The target is a phage head-tail adapter protein from an unclassified Sphingobium: MSFEPDELDAIHAEFAEPITYTGAGLTAEPITAIPSETDAGAFLGPGKTAKRMTFEIRIVDLPGRPRKGDRIVHETGNWTVIEPDRHRSIDAWILTVEESAP

The starting antibody Fv, numbered sequentially along each chain: VH: QVQLVQSGAEVKKPGASVKVSCKASGYISRSRSMNWVRQAPGQGLEWMGWIIPINGAANYAQKVQGRVTMTADTSTSTAYMDLRSLRSDDTAVYYCARNEYIREGGGYQAKEVWGQGTTVTVSS VL: DIVMTQTPLSLSVTPGQPASISCKSSQSSVDPLIEKARYWYLQKPGQPPQLLIYELSNRVSGVPDRFSGSGSGTDFTLKISRVEAEDVGIYYCMQVIQPPYTFGQGTKVEIK

All structures and effects on binding here are computed, not measured, and reflect how a structure prediction model judges the interface.

What do heavy-chain R30G and light-chain Y101A do to affinity, given that Arg30 forms a salt bridge with target Asp9 and Tyr101 grazes target Pro30? They are predicted to lower it, so the starting design remains the template, the best design so far and the base for the next step. The variant has no reliable bound structure, and either lost side chain could be responsible.

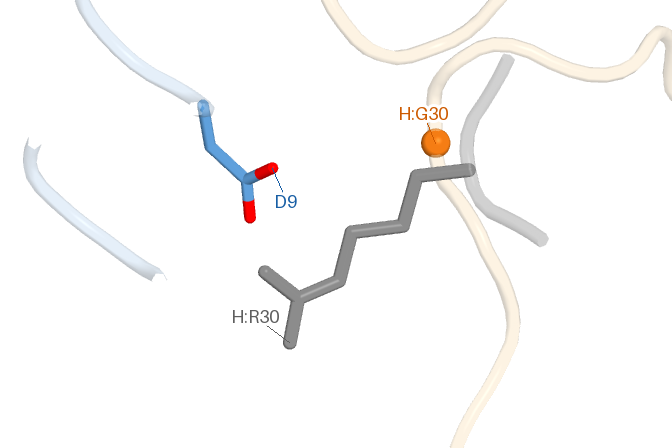
Heavy-chain R30G beside target Asp9, with the old side chain gray, the new one orange and the target blue. Dashes in these pictures mark polar contacts in a single prediction; the description keeps to bonds found in a majority of the models.

Heavy-chain Arg32 rests against target Glu29 and Ile31 and hydrogen-bonds to the backbone of target Asp61. In what direction, if any, would R32W move binding? Downward, by prediction. No dependable complex emerges, but a rigid, uncharged indole probably substitutes poorly for a flexible cation among acidic neighbours.

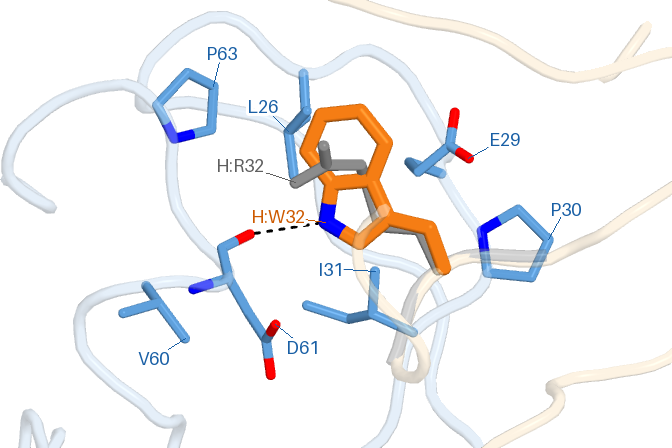
Heavy-chain R32W with target residues including Glu29, Ile31 and Asp61.

Heavy-chain Ser33 lies against target Pro30, their backbones hydrogen-bonded, while heavy-chain Tyr108 covers target Pro63 and Gly64. Should we expect S33L with Y108K to leave binding intact, or change it? Expect a change for the worse. The model cannot place this variant with certainty; leucine may crowd the backbone pairing, or lysine may be a poor replacement for a flat ring.

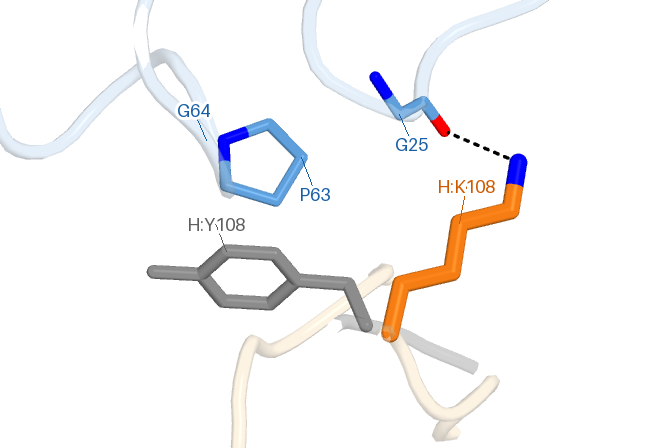
Heavy-chain Y108K with target Gly25, Pro63 and Gly64.

Where does heavy-chain S33T, altering only that serine beside target Pro30, stand relative to the template? Behind it in predicted binding. The new contacts are uncertain, but the cost of just an added methyl group suggests that the backbone pairing is sensitive to side-chain shape.

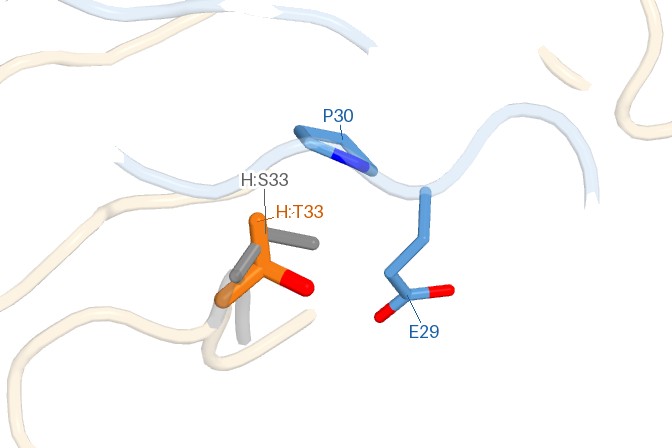
Heavy-chain S33T with target Glu29 and Pro30.

If we swap in heavy-chain M34L and G56S, where neither old residue steadily touches the target, does the binder hold on any differently? Yes, it is predicted to hold on better, and this variant becomes the template. The new residues make no steady contact either, so contacts do not explain the gain. One or both may help shape the binding loops.

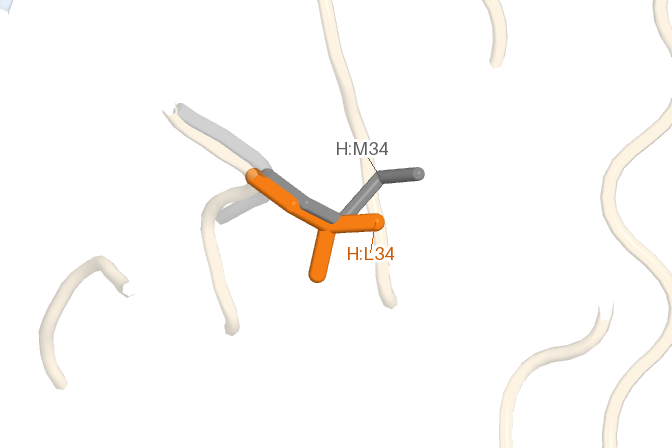
Heavy-chain M34L, with no target residue near enough to draw.

What verdict would you give heavy-chain R30T, which removes the arginine paired with target Asp9? Favourable: computed binding goes up, and the mutation is kept. Thr30 only brushes target Arg58, while heavy-chain Arg32 gains a salt bridge with target Glu29. Removing a positive charge near target Arg58 may help, and the lost bridge alone now seems an unlikely explanation for the first step.

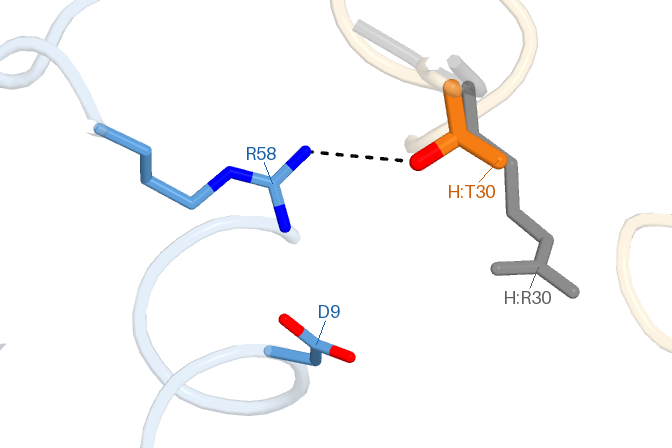
Heavy-chain R30T with target Asp9 and Arg58.

Heavy-chain Ser29 hydrogen-bonds to target Asp61, and heavy-chain Ser33 still pairs with target Pro30. What do S29T and S33T together do to affinity? They lower predicted affinity sharply, leaving no trustworthy bound structure. S33T is the likelier culprit, having hurt on its own, though S29T may add to the loss.

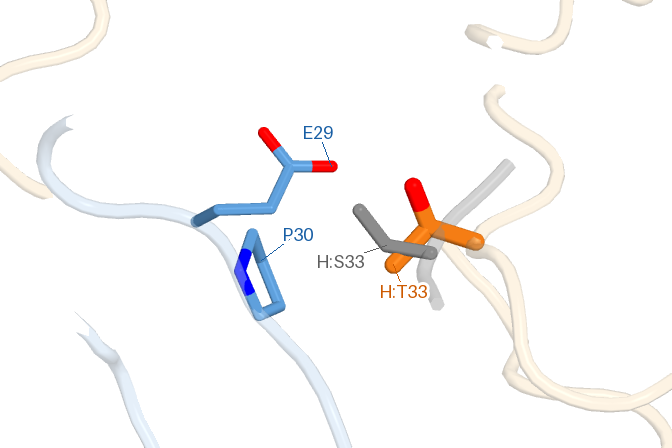
Heavy-chain S33T beside target Glu29 and Pro30.

In what direction would heavy-chain S33N and N55R move binding, given that Ser33 and Asn55 hydrogen-bond to the target backbone at Pro30 and Ala16, respectively? Steeply downward, in the model. The binder's placement is unresolved. Both bonds may depend on a close fit that longer side chains upset, but the two effects cannot be separated.

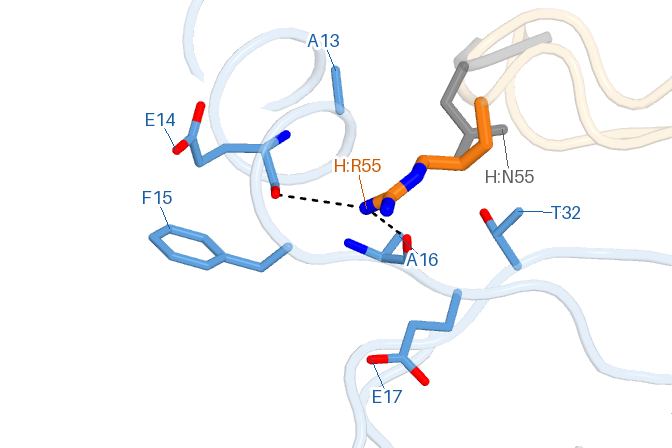
Heavy-chain N55R with target Ala13 through Glu17 and Thr32.

Heavy-chain Tyr101 leans on target Leu26 and Pro63 and hydrogen-bonds to target Glu29. Where does Y101V stand relative to the template? Ahead in predicted binding, so it is carried forward. Val101 nestles against target Gly25, Leu26 and Pro63, a patch that seems to suit a compact nonpolar group. The gain comes even though tyrosine's hydrogen bond goes and heavy-chain Arg32 loses its bonds to target Glu29 and Asp61. Heavy-chain Ser31 also trades a hydrogen bond to target Arg58 for one to the backbone of target Thr32.

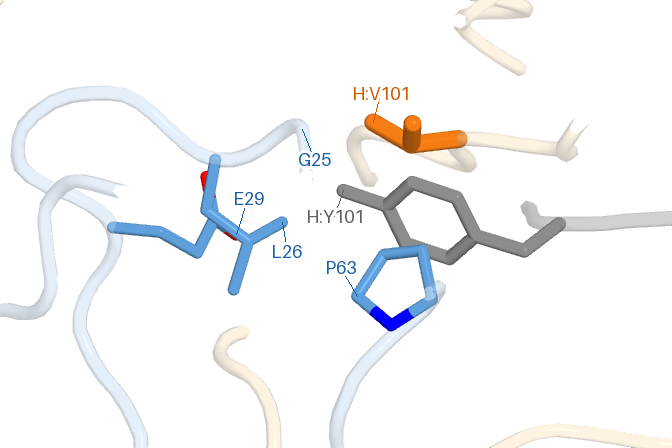
Heavy-chain Y101V with target Gly25, Leu26, Glu29 and Pro63.

Heavy-chain Ser31 pairs backbones with target Thr32 and also hydrogen-bonds to that residue and target Asp61; heavy-chain Tyr108 now spans target Ala24, Gly25, Pro63 and Gly64. If we swap in S31K and Y108V, does the binder hold on any differently? Yes, its predicted hold is far weaker, with no well-defined complex. Lysine is probably too long for serine's hydrogen bonds, and valine too small for tyrosine's surface; either could account for the drop.

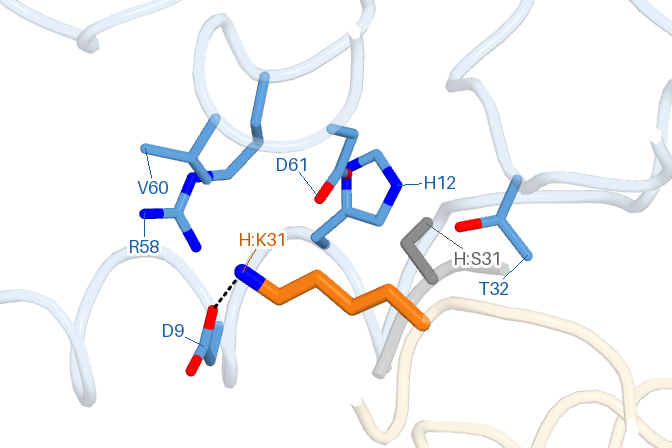
Heavy-chain S31K with target residues including Thr32, Arg58 and Asp61.

What verdict would you give heavy-chain N99R with A110Y, where Asn99 hydrogen-bonds to target Glu29 and Ala110 has no lasting target contact? Favourable: modelled binding rises, and both mutations join the template. Arg99 forms a salt bridge with target Glu29, heavy-chain Arg32 settles against the same glutamate, and heavy-chain Ile54 meets target Thr32. The charge pair is a plausible cause, although Tyr110, which makes no steady contact, could contribute indirectly.

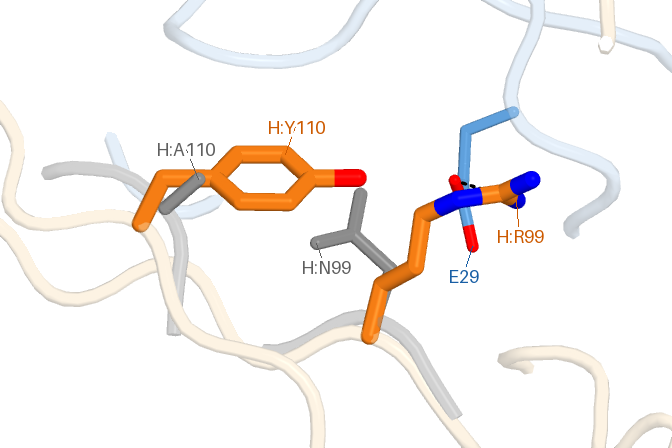
Heavy-chain N99R and A110Y with target Glu29.

What does light-chain V30K, replacing a valine with no regular target contact, do to affinity? Nothing meaningful; predicted affinity holds steady and the template is unchanged. Lys30 does not engage the target either, which may explain the tolerance. Heavy-chain Tyr110 picks up a hydrogen bond to the backbone of target Gly25, without evident benefit.

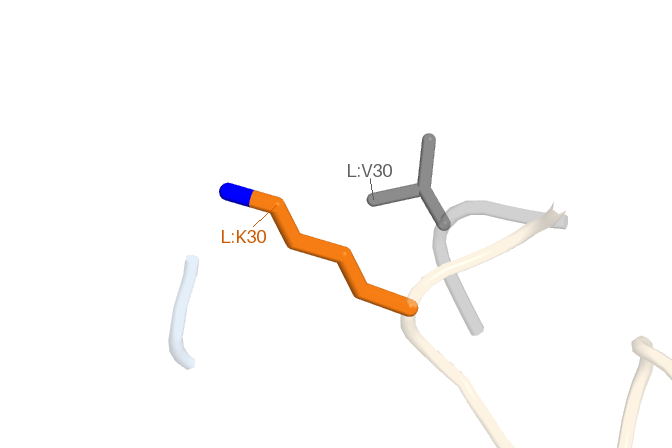
Light-chain V30K, with no target residue within drawing range.

Heavy-chain Ser33 retains its backbone bond to target Pro30, and light-chain Lys36 rests on target Thr27. In what direction would S33F with K36S move binding? Downward, by prediction. Phe33 presses against target Glu29 and Pro30 but lacks the backbone bond, and Ser36 scarcely reaches target Thr27. Heavy-chain Ser29, Thr30 and Arg32 also lose their respective contacts with target Asp61, Arg58 and Glu29. The ring may displace this heavy-chain loop, though K36S could share the blame.

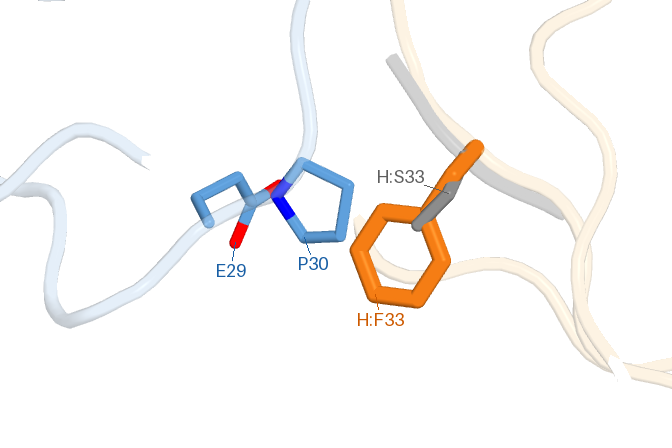
Heavy-chain S33F with target Glu29 and Pro30.

Should we expect heavy-chain V101Y, restoring tyrosine where valine meets target Gly25, Leu26 and Pro63, to leave binding intact or change it? Expect a change for the worse, so valine stays. Tyr101 keeps target Leu26 and Pro63 but misses Gly25, and heavy-chain Tyr108 loses target Ala24, although heavy-chain Ser31 regains its hydrogen bond to target Arg58. The smaller residue apparently lets this loop sit more snugly.

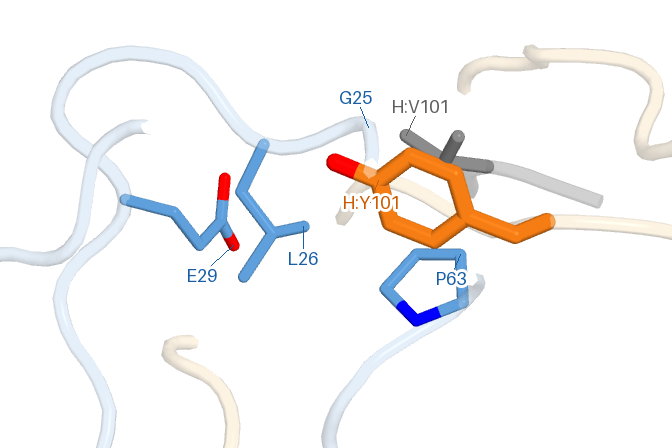
Heavy-chain V101Y with target Gly25, Leu26, Glu29 and Pro63.

Where does light-chain V96I, enlarging a valine that skims target Ala28, stand relative to the template? Level with it in predicted binding, and it is not adopted. Ile96 touches target Thr27 and Ala28, probably too lightly to matter.

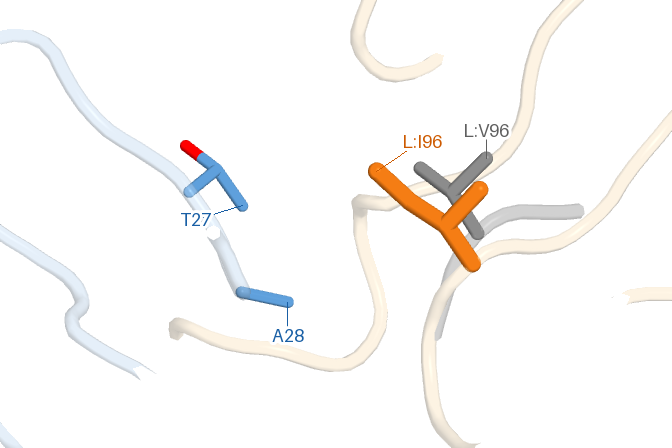
Light-chain V96I with target Thr27 and Ala28.

If we swap in heavy-chain S29L, replacing the serine hydrogen-bonded to target Asp61, does the binder hold on any differently? Not really; computed binding is about the same, and the template keeps serine. Leu29 finds no steady partner, heavy-chain Ser31 also loses its bond to target Asp61, and heavy-chain Thr30 now bonds to target Arg58 through its own backbone. These hydrogen bonds to the aspartate therefore look dispensable.

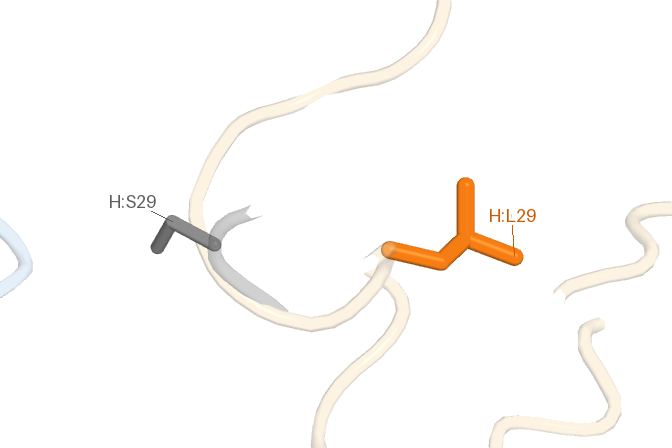
Heavy-chain S29L, with the old binder overlaid on the new pose and no target residue close enough to draw.

The best design carries heavy-chain R30T, M34L, G56S, N99R, Y101V and A110Y, and is predicted to bind far better than the start, with a confidently modelled interface: VH: QVQLVQSGAEVKKPGASVKVSCKASGYISTSRSLNWVRQAPGQGLEWMGWIIPINSAANYAQKVQGRVTMTADTSTSTAYMDLRSLRSDDTAVYYCARREVIREGGGYQYKEVWGQGTTVTVSS VL: DIVMTQTPLSLSVTPGQPASISCKSSQSSVDPLIEKARYWYLQKPGQPPQLLIYELSNRVSGVPDRFSGSGSGTDFTLKISRVEAEDVGIYYCMQVIQPPYTFGQGTKVEIK

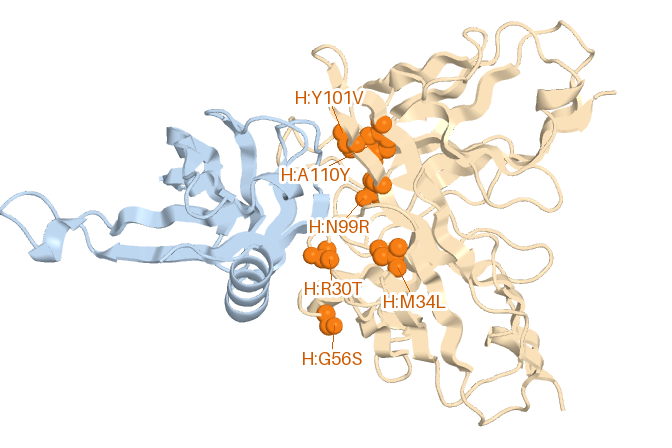
The final complex, with the target pale blue, the binder pale orange and side chains that differ from the start as orange spheres.

For this target, the predictions favour backbone pairing with target Thr32 and Pro30 through small serines at heavy-chain 31 and 33. They prefer threonine to arginine at heavy-chain 30, near target Arg58, and compact, nonpolar valine at heavy-chain 101, against target Gly25, Leu26 and Pro63. They also support a positive heavy-chain Arg99 facing target Glu29 and a broad heavy-chain Tyr108 over target Pro63 and Gly64. The evidence for these two comes only from paired mutations, as it does for heavy-chain Ser31, Leu34, Asn55, Ser56 and Tyr110.

Other modelled contacts go untested: nonpolar heavy-chain Trp50, Ile52 and Ile54 cover target Pro30 through Thr32, light-chain Asp31 and Leu33 meet target Arg71, and light-chain Glu55 hydrogen-bonds to target Thr27. Heavy-chain 29 and light-chain 30 and 96 each tolerate a substitution. The predictions argue against tryptophan at heavy-chain 32, tyrosine at heavy-chain 101 and, most consistently, enlarging heavy-chain Ser33, since every variant that does so falls behind.